Engineer: The target is a carboxypeptidase regulatory-like domain-containing protein from Pseudomonadota, possibly just one domain of it, and the binder is a nanobody.

Target sequence: MLVAAGLLSVASGMQQATTAQGQKYVSGGVSDDERIEMQAQRDRYSLWVLTAASKSGAYLSNVQVVITDAQKKAVFDAPLDGPWLFVDLPLGRYTVQATYQGETQTRVTTIHPGDHHQAIFYFDTGDTTSVSLDTAPR

Starting design: EVQLVESGGRLVRTGGSLRLSCAASGSTSDVIDMGWFRQAPGKEREVVALINTGDGYTWHADFVKGRFTISRDNAKNTVYLQMNSLKPEDTAVYYCAARPFLSRPYYWGQGTQVTVSS

Here is the predicted structure of the unmutated complex.
Amino acid sequence: MLVAAGLLSVASGMQQATTAQGQKYVSGGVSDDERIEMQAQRDRYSLWVLTAASKSGAYLSNVQVVITDAQKKAVFDAPLDGPWLFVDLPLGRYTVQATYQGETQTRVTTIHPGDHHQAIFYFDTGDTTSVSLDTAPR
Amino acid sequence: EVQLVESGGRLVRTGGSLRLSCAASGSTSDVIDMGWFRQAPGKEREVVALINTGDGYTWHADFVKGRFTISRDNAKNTVYLQMNSLKPEDTAVYYCAARPFLSRPYYWGQGTQVTVSS
Repeated sequence: MLVAAGLLSVASGMQQATTAQGQKYVSGGVSDDERIEMQAQRDRYSLWVLTAASKSGAYLSNVQVVITDAQKKAVFDAPLDGPWLFVDLPLGRYTVQATYQGETQTRVTTIHPGDHHQAIFYFDTGDTTSVSLDTAPR
Repeated sequence: EVQLVESGGRLVRTGGSLRLSCAASGSTSDVIDMGWFRQAPGKEREVVALINTGDGYTWHADFVKGRFTISRDNAKNTVYLQMNSLKPEDTAVYYCAARPFLSRPYYWGQGTQVTVSS
């Protein structure tokens, strides 16, 4: 008999884990359910990394993210299955590198007390046309 | 939910400057980024500039780099587009947009018309 709780924690594609240095993180956001769950816990994480297409705004997957500390030691290094990575970094300065289809973008962020730090990376996905616009319900 | 109201669009001469404003209200604490899009007659709407509401990182389309600058006043939940060196091809309806965490599509304002005369 499978343990249902263990299957539920993995079945969404959302990954919750700890880095080798003890930092908690969650990655995912492929489905609406994953985004709801991640948003509900986002305040537990000091840095929110998001990836999206520059023209359409569509969330991306398969972006490789590397986060290094001030001593250039990697504290996160993995491809993201979905568009979101929330990681609980100690106070300090970090370099976040995001790579998508061979393009690497770098962002330096400093984690301060009491703040949530949000970084969104925009990639040109080869979309050369303007987005058809929807009016969202209010 | 988020409501967006643009203002500042008007007729200006080629080479002129204009500043657009977008006031956001409602559930603005859940907004990931905001930005400006534009739609010229007979064309699809295209992204002009985006700004992250967290760290203030900005992105500008290549066709406006060096001429347009997006900025944000967090205290007023207001996003601006400073438009310099305007050209006739900048003539369009300019839309403010906001992306919340839970929604895939942006929320949109109703638009403000910018017309650049020769």

How does the nanobody sit?

Analyst: All the structures and outcomes here are computed predictions about the interface, not measurements. Numbering runs sequentially along each chain, without an antibody scheme.

In CDR3, Phe101 occupies a pocket formed by the target's Gln39, Arg42, Trp48, Trp84 and Phe86, while Arg99 hydrogen-bonds to the backbone of target Gly57. In CDR1, Asp30 forms a salt bridge with target Arg42, Ile32 rests on target Leu50 and Tyr59, and Asp33 hydrogen-bonds to target Tyr122. CDR2 lies across the target's strands, with Asn52 against Gln118 and Ile120, Asp55 and Tyr57 against Arg107, and the binder's own Leu50 and Trp59 against Tyr122.

Engineer: What happens with Asn52 to Arg in CDR2, together with Tyr106 to Arg in CDR3?

Analyst: The pair is predicted to be damaging. Asn52 hydrogen-bonds to target Gln118 and touches Ile120, whereas Tyr106 only grazes the target. The mutant cannot be placed reliably, so its contacts are unknown. A long arginine may crowd position 52, but either substitution could be responsible.

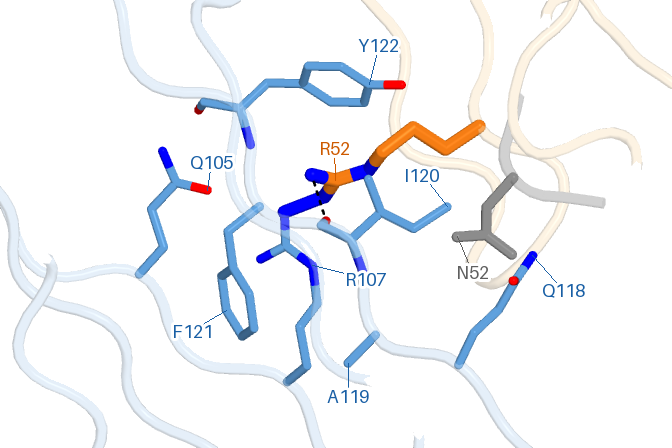
Asn52 to Arg, with the old side chain gray, the new one orange and target residues, including Gln118 and Ile120, blue. In every panel, a dashed line is a polar contact in that particular model; the text follows the consensus of the predictions, so the two can differ.

Engineer: And Arg99 to Leu in CDR3?

Analyst: It comes out behind the starting design in the prediction, with no dependable pose. A leucine side chain cannot hydrogen-bond to the backbone of target Gly57 as arginine does, which may remove an anchor for the loop.

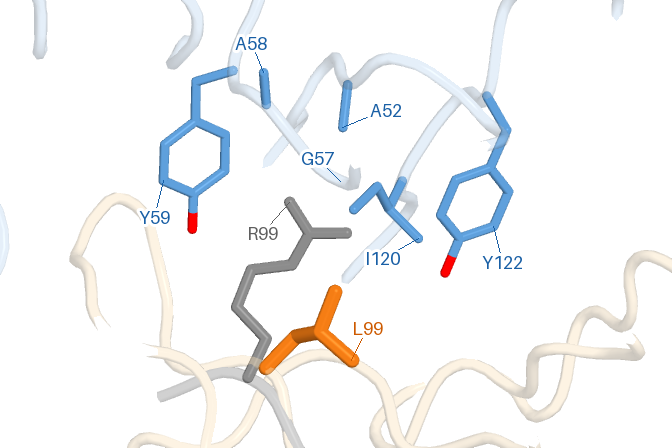
Arg99 to Leu, laid onto the earlier pose near target Gly57 and Tyr59.

Engineer: What about Tyr107 to Val, also in CDR3?

Analyst: That is predicted to be tolerated, with no real change. Neither residue keeps steady contact with the target, which probably explains it. Elsewhere, Thr53 gains a hydrogen bond to target Gln118 and the Leu102 backbone gains one to target Gln39, but the starting design remains the running best.

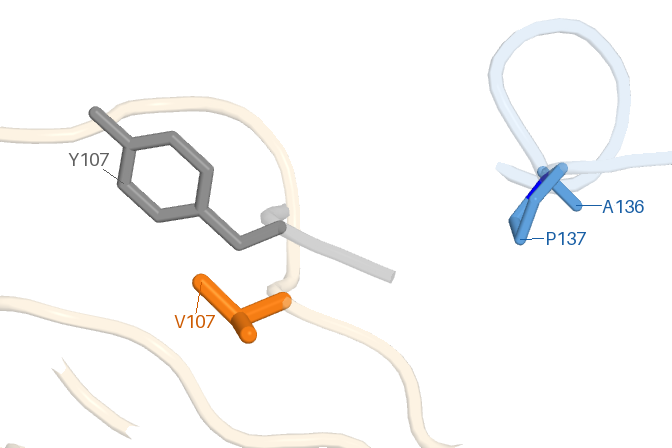
Tyr107 to Val, with target Ala136 and Pro137.

Engineer: How do Trp59 to Met in CDR2 and Phe101 to Trp in CDR3 fare together?

Analyst: They come out ahead in the prediction, and both enter the running best. Met59 keeps the old contacts with target Ser54 and Tyr122. Trp101 retains the pocket contacts and also reaches target Leu50 and Gln118, although Asp30 loses its salt bridge. The larger ring plausibly fills this aromatic pocket better, but this mutant cannot separate the two substitutions.

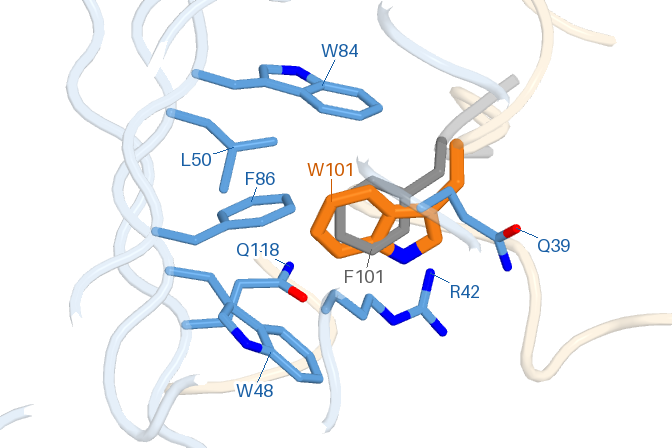
Phe101 to Trp, among target Trp48, Leu50, Trp84, Phe86 and Gln118.

Engineer: From there, what about Trp101 to Gln with its CDR3 neighbour Ser103 to Leu?

Analyst: The combination is predicted to be severely damaging, and no trustworthy pose emerges. Ser103 has no steady contact to lose, while Trp101 touches residues all around the pocket. Trading that ring for a smaller, polar amide is the likelier cause, though Leu103 may contribute.

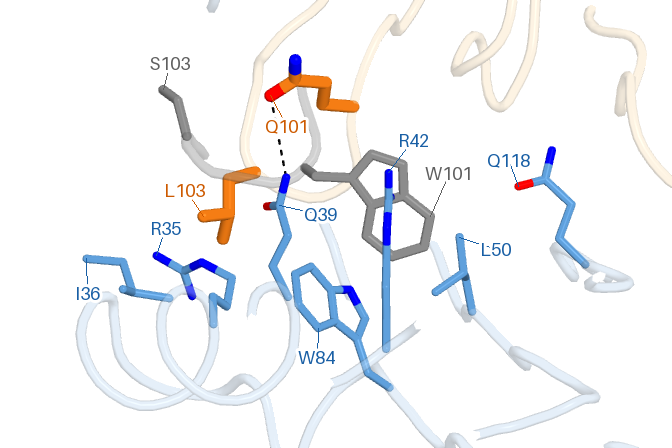
Trp101 to Gln and Ser103 to Leu, near target Arg35, Gln39, Arg42 and Trp84.

Engineer: What does Asn52 to Tyr do?

Analyst: It falls far behind in the prediction. Asparagine fits against target Gln118 and Ile120, hydrogen-bonding to the former. The mutant's placement is uncertain, but a bulky ring may simply lack room so close to that strand.

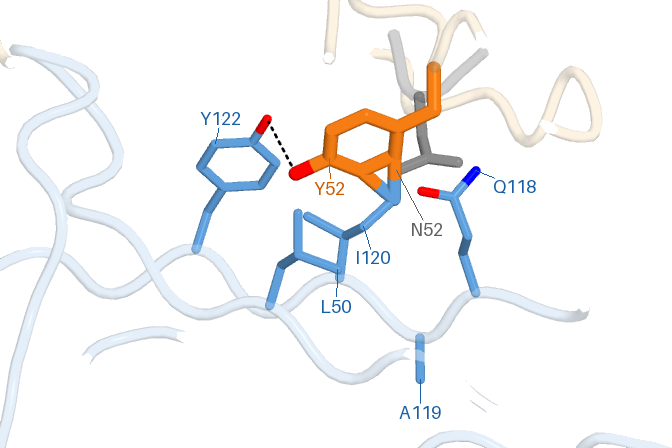
Asn52 to Tyr, beside target Gln118, Ala119 and Ile120.

Engineer: And Arg99 to Tyr?

Analyst: This substitution is predicted to be very damaging. In the running best, Arg99 bonds to the backbone of target Gly57 and lies against Gly57 and Tyr59. The mutant has no reliable pose. Tyrosine can donate a hydrogen bond too, so arginine's reach, flexibility or charge may be what matters.

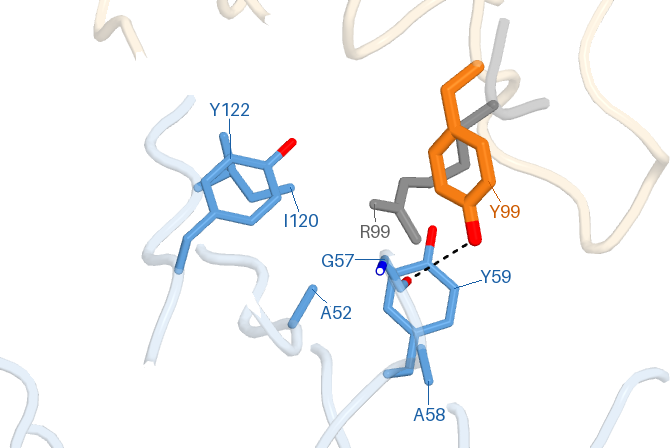
Arg99 to Tyr, near target Gly57 and Tyr59.

Engineer: How about Leu102 to Ile in CDR3?

Analyst: It is predicted to be advantageous, and Ile102 joins the running best. Both isomers touch Gln39 on the target's helix. Elsewhere, Asp30 regains its salt bridge with target Arg42, and Arg99 stops packing against target Gly57. Branching nearer the backbone might adjust the loop, but the local contacts do not explain the gain.

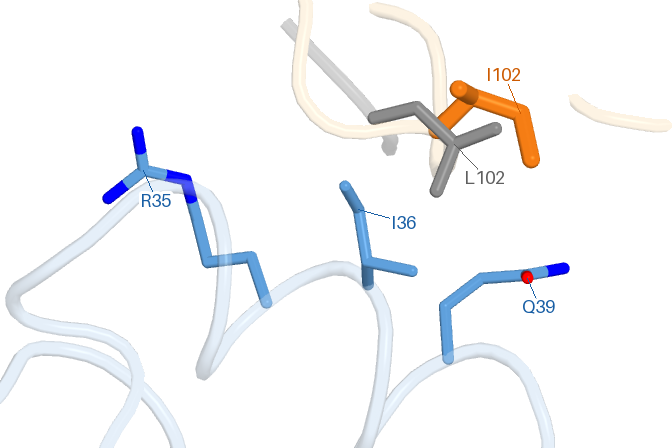
Leu102 to Ile, beside target Arg35, Ile36 and Gln39.

Engineer: What comes of Asn52 to His with Ser103 to Lys?

Analyst: That mutant comes out far behind in the prediction and cannot be positioned with confidence. Ser103 again has no steady partner, while Asn52 holds target Gln118 and Ile120. A ring at 52 may fit poorly, as suspected for tyrosine, but the lysine's share is unknown.

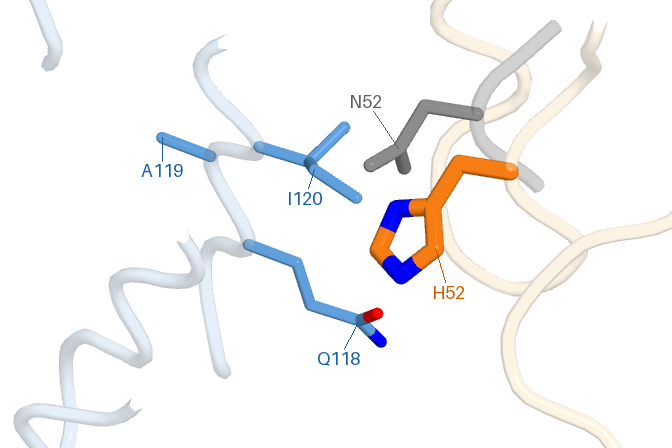
Asn52 to His, with target Gln118, Ala119 and Ile120.

Engineer: And Asn52 to Asp?

Analyst: It comes out ahead in the prediction, so Asp52 is carried forward. It keeps the hydrogen bond to target Gln118 and the contact with Ile120, and adds a hydrogen bond to the Ile120 backbone. Aspartate is about the size of asparagine, but both its terminal atoms accept hydrogen bonds, which probably suits an exposed backbone NH. Binder Ile32 and Asp33 also settle against Ile120, while Val47 loses a backbone hydrogen bond with target Lys55 and Ile102 leaves target Gln39.

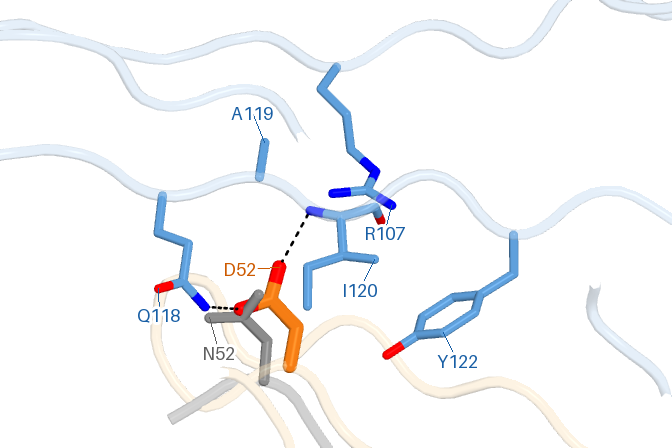
Asn52 to Asp, near target Arg107, Gln118 and Ile120.

Engineer: What about Asp52 to Gly?

Analyst: Glycine is predicted to be damaging. Both hydrogen bonds go, and the residue only brushes target Gln118 and Ile120. Binder Ile32 and Asp33 lose Ile120 as well, and new contacts, such as Ile32 with target Trp84, apparently do not compensate. Being small seems insufficient here without a polar group.

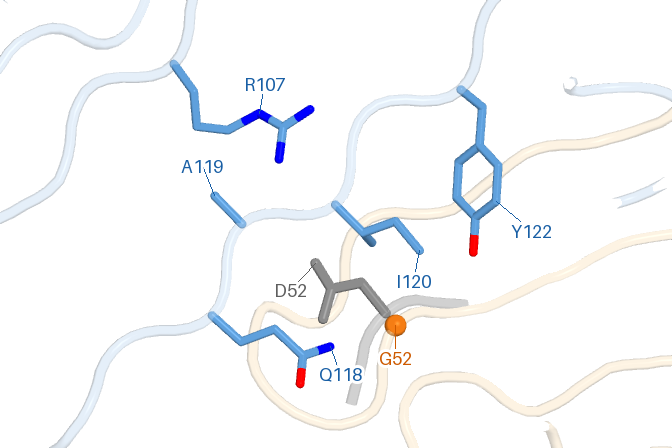
Asp52 to Gly, beside target Gln118 and Ile120.

Engineer: How does Trp101 to Tyr compare?

Analyst: It comes out behind the running best in the prediction. Tyrosine keeps target Gln39, Arg42, Leu50 and Trp84 and adds a hydrogen bond to Gln118, but loses Trp48 and Phe86. Binder Arg99 also loses target Tyr59, and Ser103 loses a hydrogen bond to target Asp32. Broad aromatic packing seems worth more here than the new polar contact.

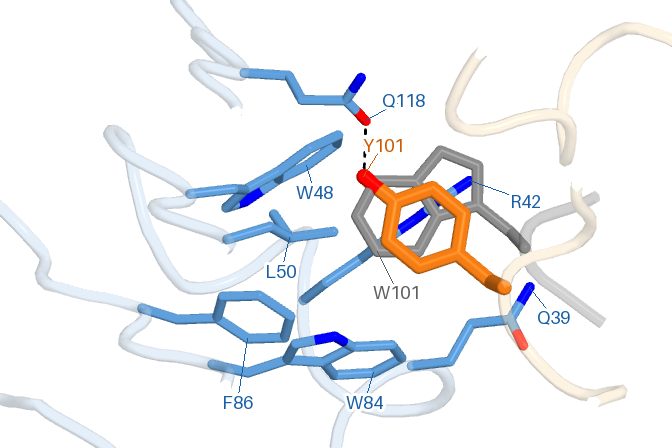
Trp101 to Tyr, among target Trp48, Trp84, Phe86 and Gln118.

Engineer: And Trp101 to Val?

Analyst: Valine is also predicted to be damaging. Of the target's pocket residues it reaches only Gln39 and Trp84. Contacts appear elsewhere, including Ile32 with target Tyr59, but a small hydrophobic side chain presumably leaves too much of the pocket empty.

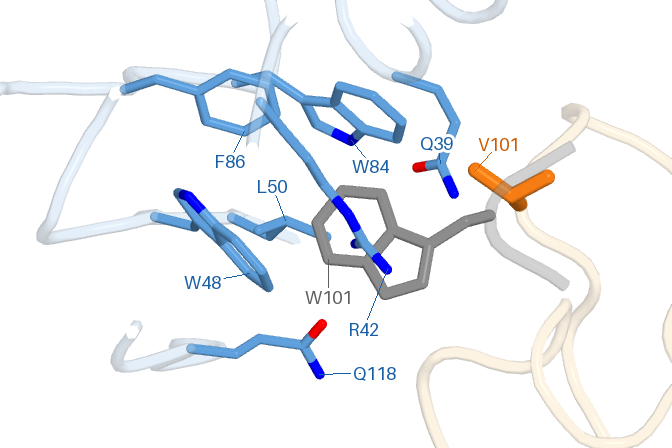
Trp101 to Val, with target Gln39, Trp48, Trp84 and Phe86.

Engineer: What happens with Arg99 to Ala plus Tyr106 to Phe?

Analyst: Together they are predicted to be severely damaging. Ala99 holds no steady contact in place of those with target Gly57 and Tyr59. The pose shifts, and residue 106 moves from target Leu133 and Asp134 to Ser56 and Gly57. New contacts form, but the Asp30 salt bridge goes, as does Ile32's contact with target Leu50. Losing the arginine is a plausible cause, given the other mutants at 99, although Phe106 is not examined alone.

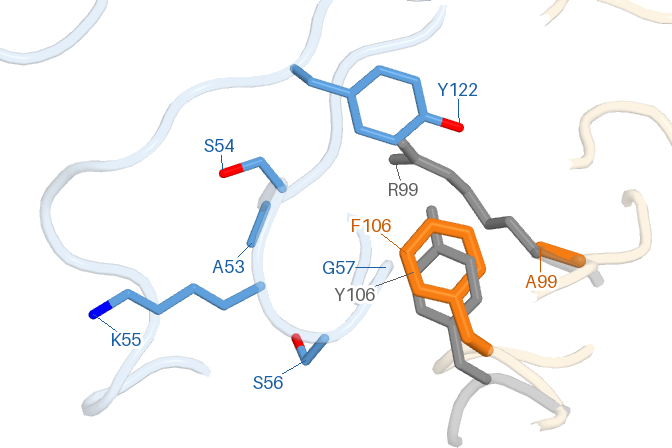
Arg99 to Ala and Tyr106 to Phe, with the old binder laid onto the new pose near target Lys55, Ser56 and Gly57.

Engineer: What about the binder's Leu50 to Glu, in CDR2?

Analyst: It lands far behind in the prediction. Either side chain lies against target Tyr122, so that contact alone does not explain the drop. Glutamate may pay heavily for burying its charge where leucine is comfortable. The salt bridge from Asp30 to target Arg42 also disappears.

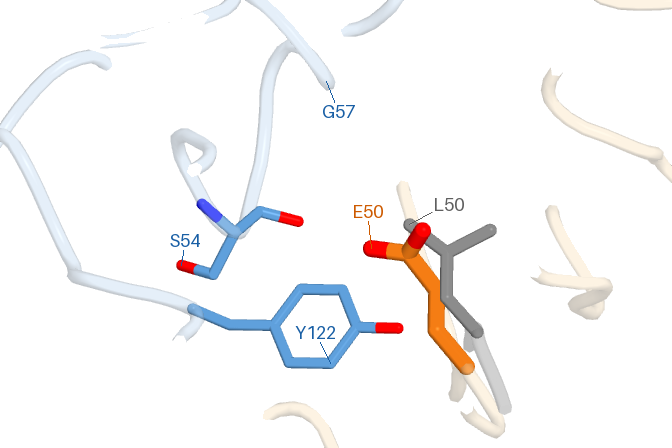
Binder Leu50 to Glu, near target Ser54, Gly57 and Tyr122.

Engineer: And Ile32 to Leu in CDR1?

Analyst: Leucine is predicted to be tolerated, about level with the running best, which keeps Ile32. It loses target Ile120 but preserves the contact with target Leu50 and the hydrogen bond from its own backbone to target Gln118. Those appear to be enough.

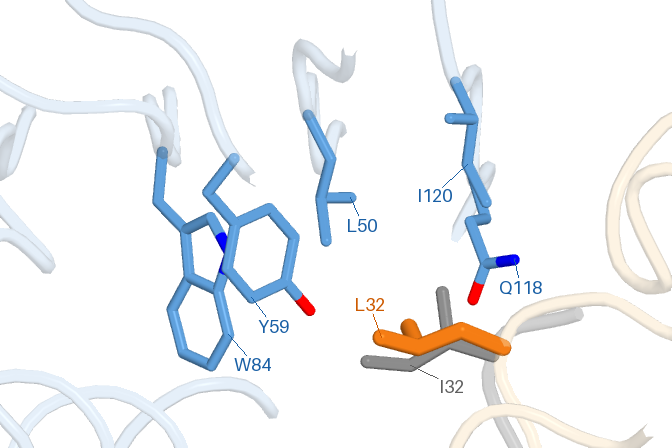
Ile32 to Leu, beside target Leu50, Gln118 and Ile120.

Engineer: How does Arg99 to Val fare?

Analyst: It comes out far behind in the prediction, without a credible pose. Short, nonpolar valine cannot replace the side-chain hydrogen bond to target Gly57 and may not reach target Tyr59.

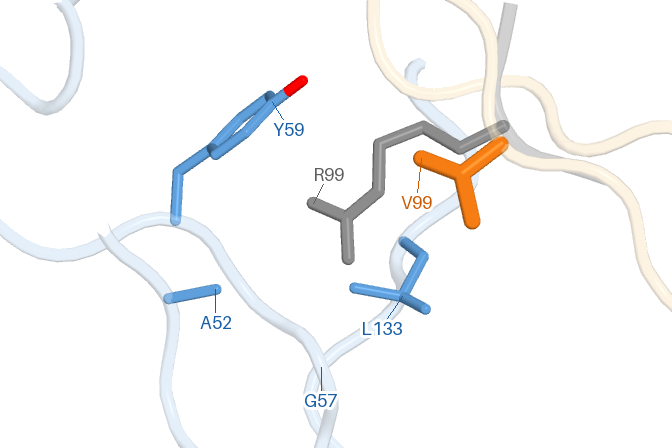
Arg99 to Val, laid onto the earlier pose near target Gly57, Tyr59 and Leu133.

Engineer: What about Ile32 to Val with Asp52 to Asn?

Analyst: The pair is predicted to be strongly damaging. Both positions keep their hydrogen bonds to target Gln118, but the hold on target Ile120 thins. Val32 and Asp33 no longer touch it, and Asn52 touches it without the backbone hydrogen bond. The earlier comparison of asparagine with aspartate suggests the reversal contributes, while valine's share is not isolated.

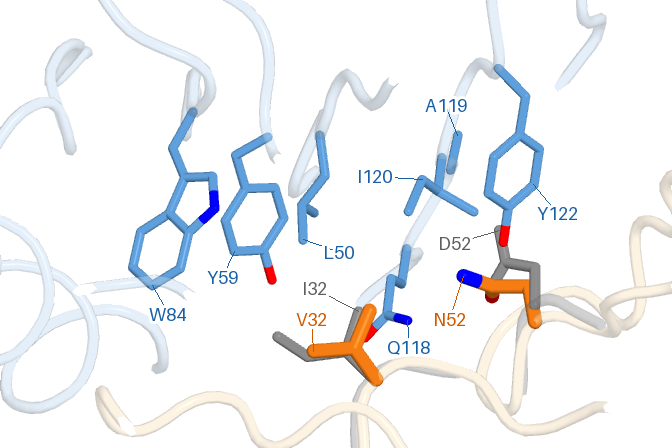
Ile32 to Val and Asp52 to Asn, near target Leu50, Gln118 and Ile120.

Engineer: Which design is best overall?

Analyst: The one carrying Asn52 to Asp, Trp59 to Met, Phe101 to Trp and Leu102 to Ile. It comes out far ahead of the start in the prediction, with moderate confidence in the modelled interface.

Final design: EVQLVESGGRLVRTGGSLRLSCAASGSTSDVIDMGWFRQAPGKEREVVALIDTGDGYTMHADFVKGRFTISRDNAKNTVYLQMNSLKPEDTAVYYCAARPWISRPYYWGQGTQVTVSS

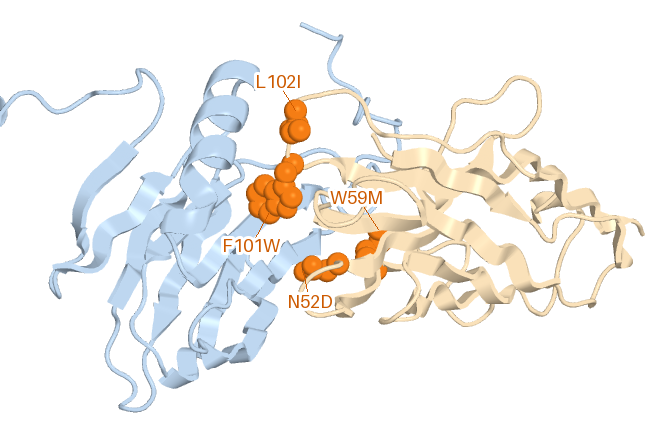
The whole final complex, with the target pale blue, the binder pale orange and side chains that differ from the start as orange spheres.

Engineer: So what does this target want from a binder?

Analyst: The predictions favor a large aromatic at binder position 101, where tryptophan spans the pocket lined by target Trp48, Trp84 and Phe86. At 52 they favor a short hydrogen-bond acceptor, best of all aspartate, facing target Gln118 and the Ile120 backbone. At 99 they favor arginine, reaching the backbone of target Gly57.

Around those anchors, they favor binder Leu50 against target Tyr122, isoleucine or leucine at 32, and isoleucine over leucine at 102. Methionine fits at 59, though its own benefit is unproven, and 107 accepts valine. They argue against shrinking 101, replacing Arg99, putting a bulky side chain or glycine at 52, and placing a negative charge at 50.